# Mutational analysis of a minibinder against a ThuA-like domain-containing protein

The target was a ThuA-like domain-containing protein.

Target sequence: MADFTGWEEGLADSFRLNTEYQFMVGGQWVAHPGGIIDYEVNIVPKKKDDPIVKGLKDFKMHSEQYYMHVDPGVEVLATTTFSGKYAPWIEGVVMPVVWKKYYGQGRVFYCSLGHVAADFDVPEAREIVKRGILWTARVIE

Starting minibinder sequence: MKLNSKGKKVNRELHRHPVTGEFMIVLTFRDLETGEISPPAILAFAGSGPDLPRFIREVLEEYRRPHLQ

The predicted pose of the binder on its target:
């Protein structure tokens, strides 16, 4: 369970260089090209039956679209694709938005949505987070 | 062995990146009768996220309702 409380006490920019945090959660935020924009979140087709996303359809967001650095070992459940409009060199990049993984016996749920709380008024985004909580708490499998 | 239906205590640890705002919450559940502590449930978000303490509380209350068990 590594001692994560020391992060905040230790402090400055050390968290960006803390490889244990990045390994535990599976990635980190990098940028939000274009600021608040319209974008789509796509359920990964091969994961459509995963309990976190089962029965949900692709959905739209009006918010920040986060570019992430992501551990290739995570299990990706939903993605978003950059248009390249605000940073041409990332056109077509398929970026994980929702993923899960293990850290030891701990279940990790990560979601890059949520620039503001109102983003979770989008029904699919709200449901994914609810199910993520339940899955990490081992309420659902 | 005898099992009781006693509840569990939820412990929460919040960790926030001071520059980017990225944060995570670590939940552990302690069985109040046996003292056993669960594997951690780790939730992490890239931005400010929802009012996550309230959101987690509401979800966990739904979990305890009989129709959800």

All structures and binding effects described here were computed, so experiments might show something different.

## 1. Mutant p.Leu60Ile

The mutation p.Leu60Ile, in the binder's helix, was strongly favored by the calculation over the starting design. Leu60 had made no steady contact with the target, whereas Ile60 rested against Ile133 in a target helix. The two side chains are equal in size, so branching closer to the backbone probably gave a better fit to this hydrophobic surface. The mutant became the current lead.

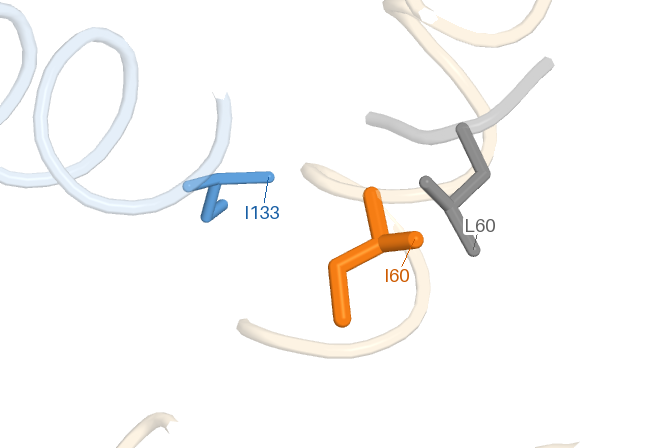
The p.Leu60Ile site beside target Ile133, with the old binder laid onto the new pose, the old side chain gray, the new one orange and the target blue. Only one of the repeated predictions is pictured each time, with dashes for its possible hydrogen bonds; the discussion ignores those that don't recur across predictions.

## 2. Mutant p.His17Asp

In the binder's first strand, p.His17Asp was predicted to be tolerated, with no clear gain. Like histidine, aspartate lay against target Phe15. It also touched target Ser14 and formed hydrogen bonds to that residue and to the Phe15 backbone. The cost of stripping water from a carboxylate may have offset these bonds. The current lead kept His17.

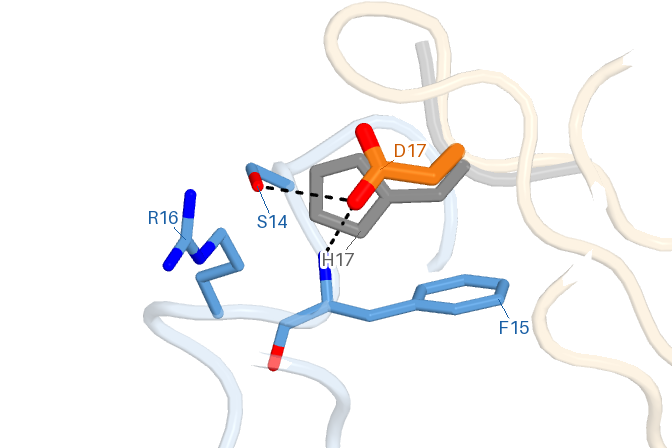
The p.His17Asp site with target Ser14, Phe15 and Arg16.

## 3. Mutant p.His17Tyr, p.Met24Ser

Together, p.His17Tyr in the first strand and p.Met24Ser in the second were expected to reduce affinity. Tyr17 gave up target Phe15 and only grazed target His32. The binder's Met24 had touched both Tyr21 and Met24 of the target, but the short, polar serine reached only Tyr21. The binder also shifted, and its Met1 left target Ile140. Either mutation could have been responsible, and neither was kept.

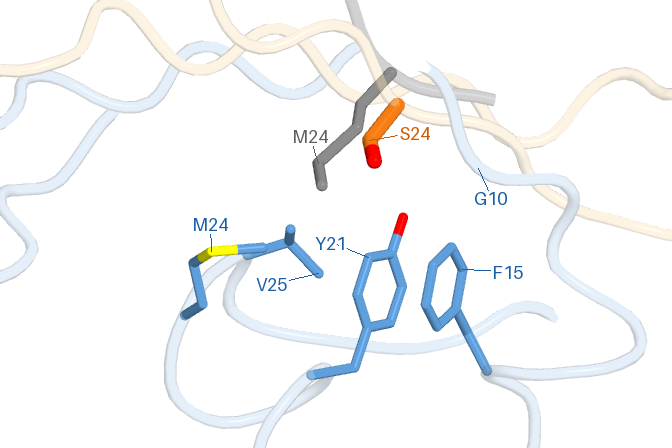
The p.Met24Ser site with target Phe15, Tyr21, Met24 and Val25.

## 4. Mutant p.Ile42Phe, p.Asp51Met

The pairing of p.Ile42Phe in the third strand with p.Asp51Met in the helix was predicted to be severely damaging. In the current lead, Ile42 nestled among target Met24, Tyr103 and Val108 while its backbone hydrogen-bonded to target Arg107 and Phe109. Binder Asp51 bonded to the backbone of target Ala117.

The mutant could not be placed reliably on the target and was dropped. A phenyl ring may have crowded the paired strands, although its effect could not be separated from that of the methionine.

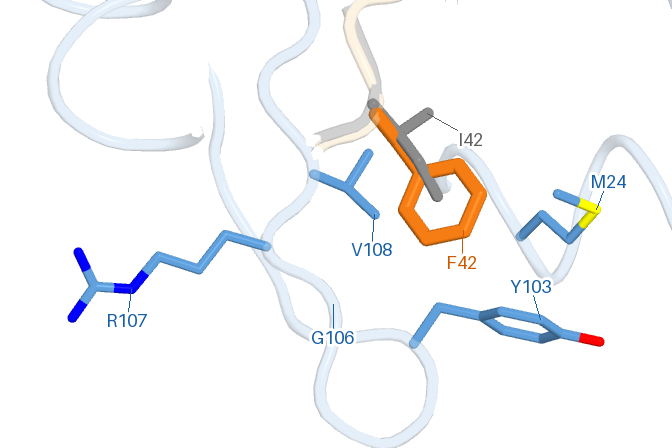
The p.Ile42Phe site with target Met24, Tyr103, Arg107 and Val108.

## 5. Mutant p.Thr20Leu

The calculation strongly disfavored the loop mutation p.Thr20Leu. Thr20 had leaned on target Phe15, but leucine found no lasting partner and the binder moved. Its Pro50 gained target Phe120, and its Phe55 gained target Val129 and Lys130. However, binder Met1 and His17 lost their contacts, and binder Gly49 lost a backbone hydrogen bond to target His115. The loop apparently suited the smaller, more polar threonine, which was retained.

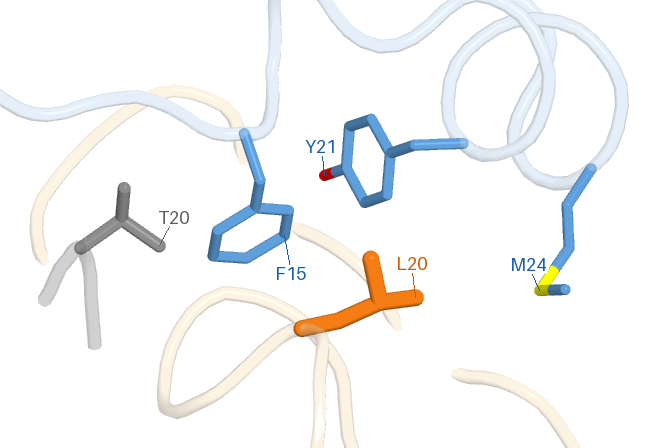
The p.Thr20Leu site with target Phe15, Tyr21 and Met24, the old binder superimposed on the new pose.

## 6. Mutant p.His17Arg

A large reduction in affinity was expected from p.His17Arg. Arginine abandoned target Phe15 without settling elsewhere. In the altered pose, binder Glu22 met target Tyr21, while binder Met1 parted from target Ile140. Since aspartate had preserved the Phe15 contact and tyrosine had not, this strand position seemed to prefer compact side chains. The current lead was unchanged.

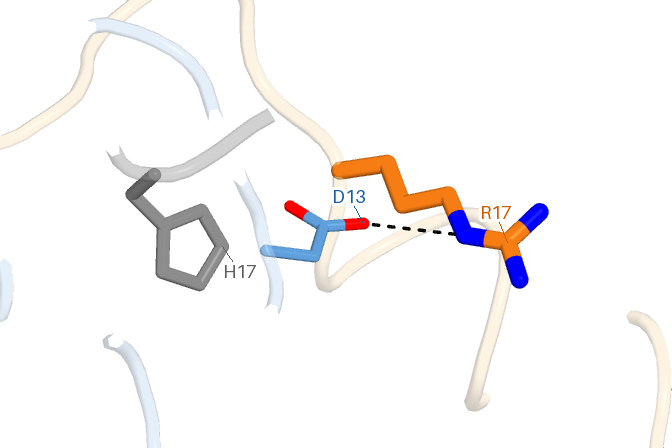
The p.His17Arg site with target Asp13, the old binder superimposed on the new pose.

## 7. Mutant p.Pro39His

In the loop before the third strand, p.Pro39His was predicted to be neutral. Histidine touched target Gln105 just as proline had, suggesting that this contact did not depend on proline's rigid ring. The mutation was not carried forward.

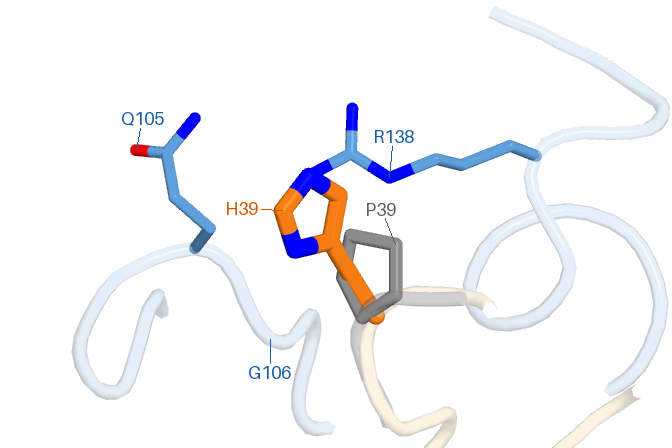
The p.Pro39His site with target Gln105, Gly106 and Arg138.

## 8. Mutant p.Asp51Trp

The helix mutation p.Asp51Trp was predicted to be highly damaging. Tryptophan covered target Val116 and Ala117 but lacked aspartate's hydrogen bond to the Ala117 backbone. Although the helix gained contacts farther along, binder Gly49 lost its bond to target His115, and binder Glu22 and Phe55 left target Trp29 and Ala117, respectively. The bulky indole probably disturbed the seating of the helix, and Asp51 was kept.

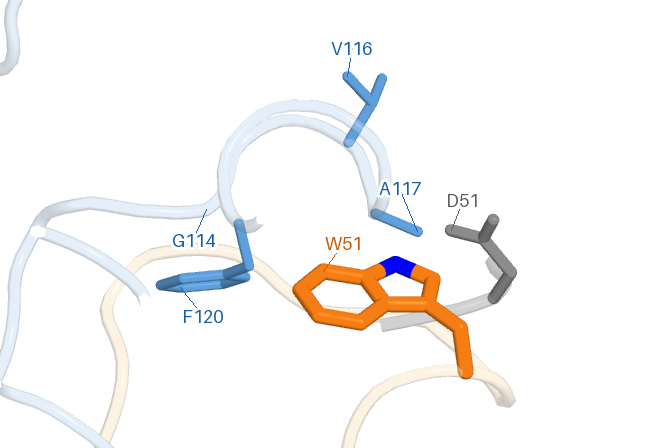
The p.Asp51Trp site with target Gly114, Val116, Ala117 and Phe120.

## 9. Mutant p.Val59Leu

Farther along the helix, p.Val59Leu was expected to enhance affinity. Valine had sat against target Ile133, whereas the longer leucine only brushed target Val129 and Ile133, and binder Phe55 lost touch with target Arg126. These contacts did not explain the improvement. The mutant, carrying Leu59 and Ile60, became the current lead.

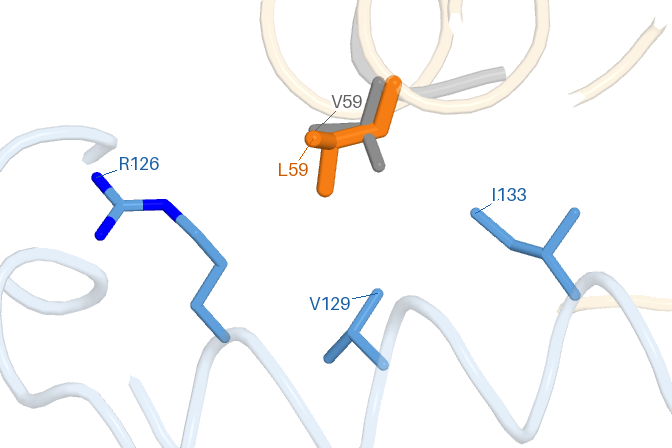
The p.Val59Leu site with target Arg126, Val129 and Ile133.

## 10. Mutant p.Ser5Leu, p.Arg64Leu

Combining p.Ser5Leu in the N-terminal loop with p.Arg64Leu in the helix was predicted to be highly advantageous. Neither polar residue had engaged the target consistently, but Leu5 now met target Val139 and Leu64 met target Ile133. Binder Lys2 also reached target Glu141, and binder Leu3 lay against target Arg138, their backbones hydrogen-bonded.

Both leucines plausibly buried exposed hydrophobic surface, though their separate contributions were unknown. Both were incorporated into the current lead.

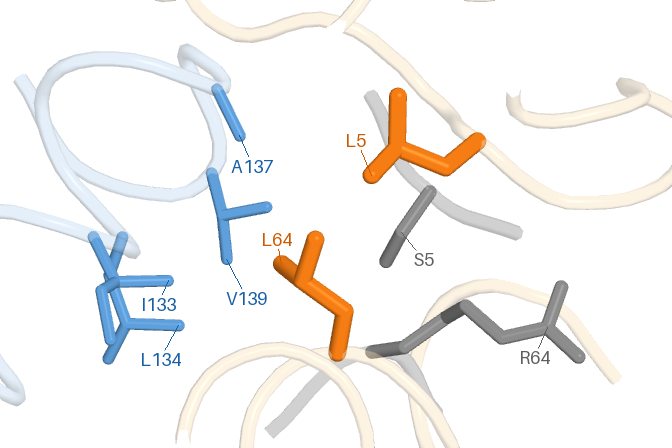
The p.Ser5Leu and p.Arg64Leu sites with target Ile133, Leu134, Ala137 and Val139.

## 11. Mutant p.Ala41Leu, p.Leu52Phe

The mutant with p.Ala41Leu in the third strand and p.Leu52Phe in the helix was disfavored by the calculation. Leu41 kept target Thr136 and added Gly106, while Phe52 kept target Phe120 and added the loop from Gly114 to Val116. However, backbone hydrogen bonds disappeared between binder Pro40 and target Arg107, and between binder Ala46 and target Cys111. Extra bulk at either site may have loosened the ends of the strand pairing. Neither mutation was kept.

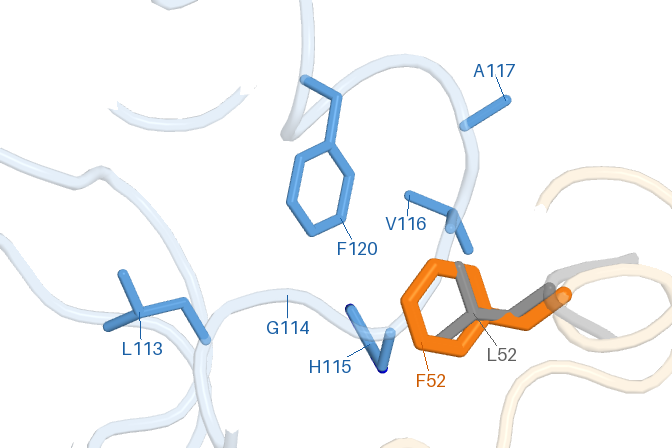
The p.Leu52Phe site with target Gly114, His115, Val116 and Phe120.

## 12. Mutant p.Tyr63Met, p.His67Trp

Little change in affinity was expected from p.Tyr63Met with p.His67Trp, both late in the helix. Methionine retained tyrosine's contact with target Lys130 and added Ile133 and Leu134, while tryptophan, like histidine, touched target Val139. Binder Leu59 exchanged target Arg126 for Val129, Lys130 and Ile133. The broader packing brought no evident benefit, and the current lead stood.

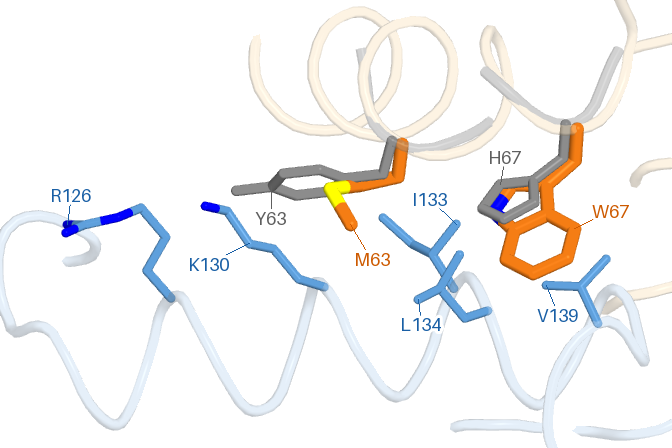
The p.Tyr63Met and p.His67Trp sites with target Lys130, Ile133, Leu134 and Val139.

## 13. Mutant p.Ala46Gly

Just beyond the third strand, p.Ala46Gly was predicted to be tolerated. Removing the methyl group eliminated contacts with target Tyr66, Met68, Tyr110 and Ser112, but the backbone hydrogen bond to target Cys111 survived. The main chain therefore seemed to matter more here than the side chain. The current lead retained alanine.

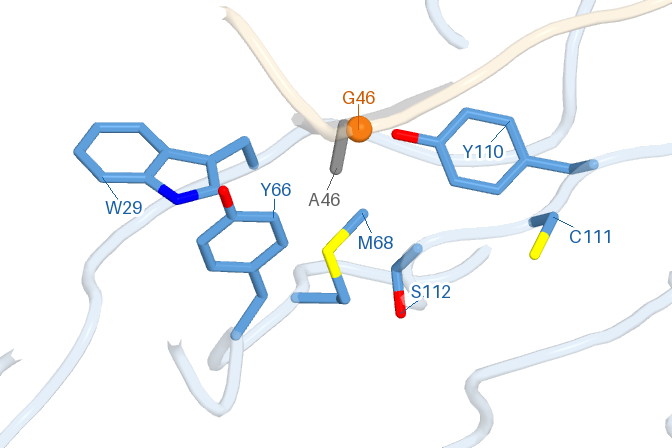
The p.Ala46Gly site with target Tyr66, Met68, Tyr110, Cys111 and Ser112.

## 14. Mutant p.Tyr63Thr

The calculation neither favored nor disfavored p.Tyr63Thr. Where tyrosine had touched target Lys130, threonine also touched Ile133 and Leu134, and binder Leu59 gained target Val129 and Lys130. Together with the methionine variant, this suggested that the helix needed no aromatic ring here. The mutation was not adopted.

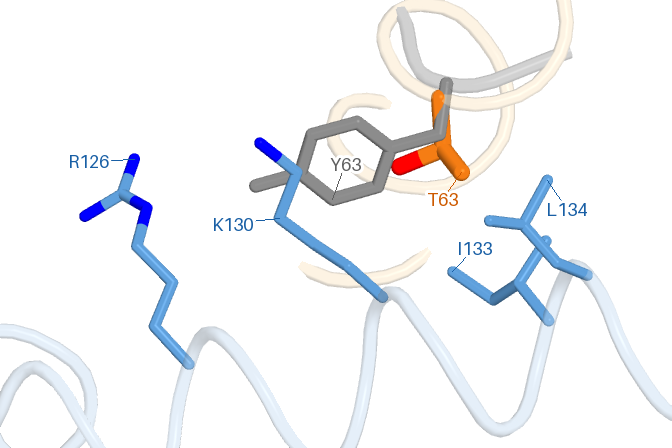
The p.Tyr63Thr site with target Arg126, Lys130, Ile133 and Leu134.

## 15. Mutant p.Ala41Ser

The strand mutation p.Ala41Ser was expected to leave affinity about the same. Serine preserved alanine's contact with target Thr136 and hydrogen-bonded to the backbone of target Thr136 and Ala137, while binder His17 lost target Phe15. The new bonds may merely have replaced bonds to water. Ala41 stayed in the current lead.

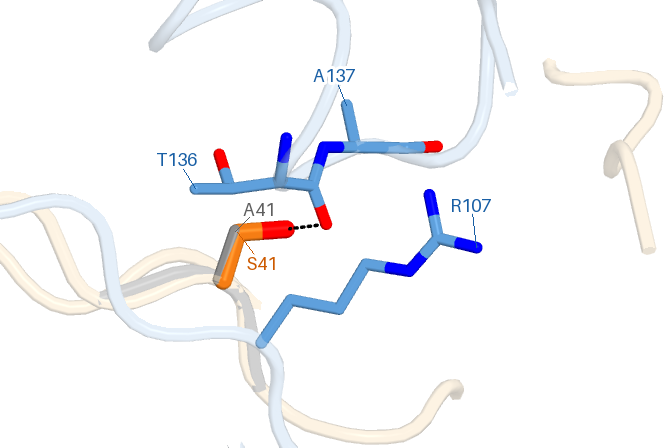
The p.Ala41Ser site with target Arg107, Thr136 and Ala137.

## 16. Mutant p.Ala44Gly

Within the third strand, p.Ala44Gly was predicted to have little effect. Glycine lost alanine's packing against target Val25 and Tyr110 but maintained the backbone bonds to target Phe109 and Cys111. Binder Met24 and Ile42 gained target Val25 and Tyr103, respectively, and binder Ala46 switched its hydrogen bond from target Cys111 to Tyr110. These adjustments perhaps compensated for the missing methyl group. The mutation was not retained.

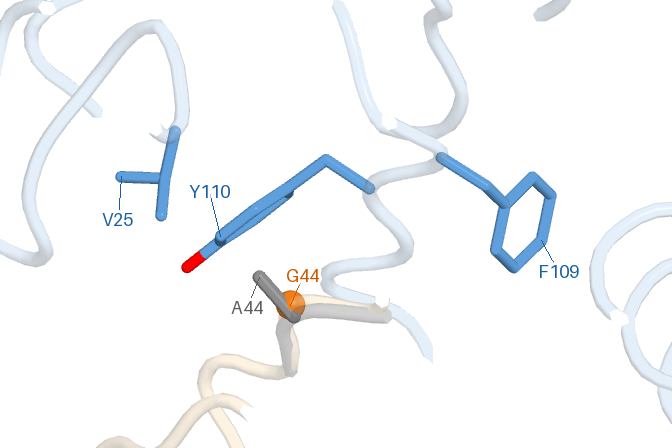
The p.Ala44Gly site with target Val25, Phe109 and Tyr110.

## 17. Mutant p.Asp51Asn

Removing a charge from the helix with p.Asp51Asn was predicted to be tolerated. Asparagine lost the hydrogen bond to target Ala117 and made no persistent contact. Binder Leu52 gained target His115, while binder His17 and Met24 left target Phe15 and Phe4, respectively. The Ala117 bond thus appeared dispensable, pointing to bulk as the likelier problem with tryptophan. The current lead was unchanged.

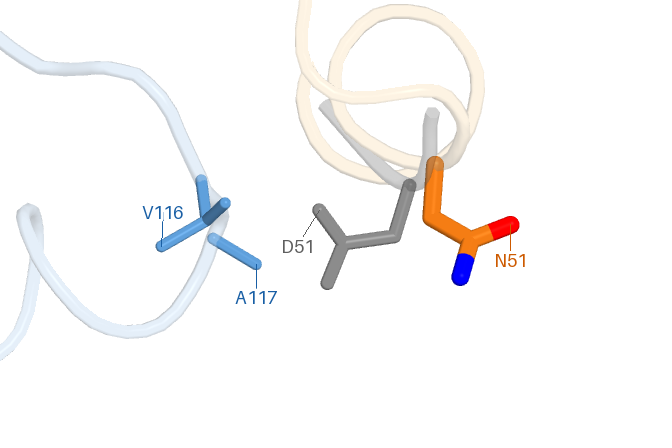
The p.Asp51Asn site with target Val116 and Ala117.

## What the target wanted from a binder

The best design overall was mutant 10, which carried p.Ser5Leu, p.Val59Leu, p.Leu60Ile and p.Arg64Leu and was strongly favored by the calculation over the start.

Final sequence: MKLNLKGKKVNRELHRHPVTGEFMIVLTFRDLETGEISPPAILAFAGSGPDLPRFIRELIEEYLRPHLQ

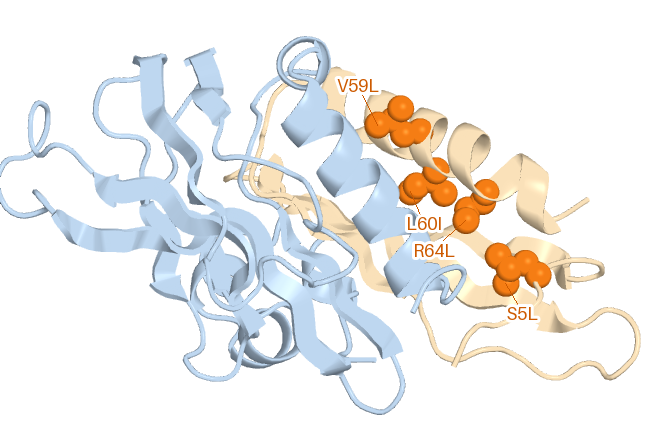
The final complex, with the target pale blue, the binder pale orange and side chains that differ from the start as orange spheres.

The modelled interface centered on binder residues 40 to 46, whose backbone paired with the target strand from Arg107 to Cys111. Binder Ile42, Leu43 and Phe45 supplied hydrophobic packing, while small residues sufficed at positions 41, 44 and 46.

Around this core, the predictions favored aliphatic side chains facing the target helix that bears Ile133, with isoleucine at binder position 60 and leucine at 59. They also favored leucines at 5 and 64, tested only as a pair, against target Val139 and Ile133. Binder positions 39 and 63 were permissive, and extra hydrogen bonds from 17 or 41 offered no clear advantage.

The predictions argued against arginine at binder position 17, leucine at 20 and tryptophan at 51, as well as the pairs Tyr17 with Ser24, Phe42 with Met51, and Leu41 with Phe52. Overall, they favored compact side chains near target Phe15 and Ala117, and hydrophobic additions that left the strand pairing intact.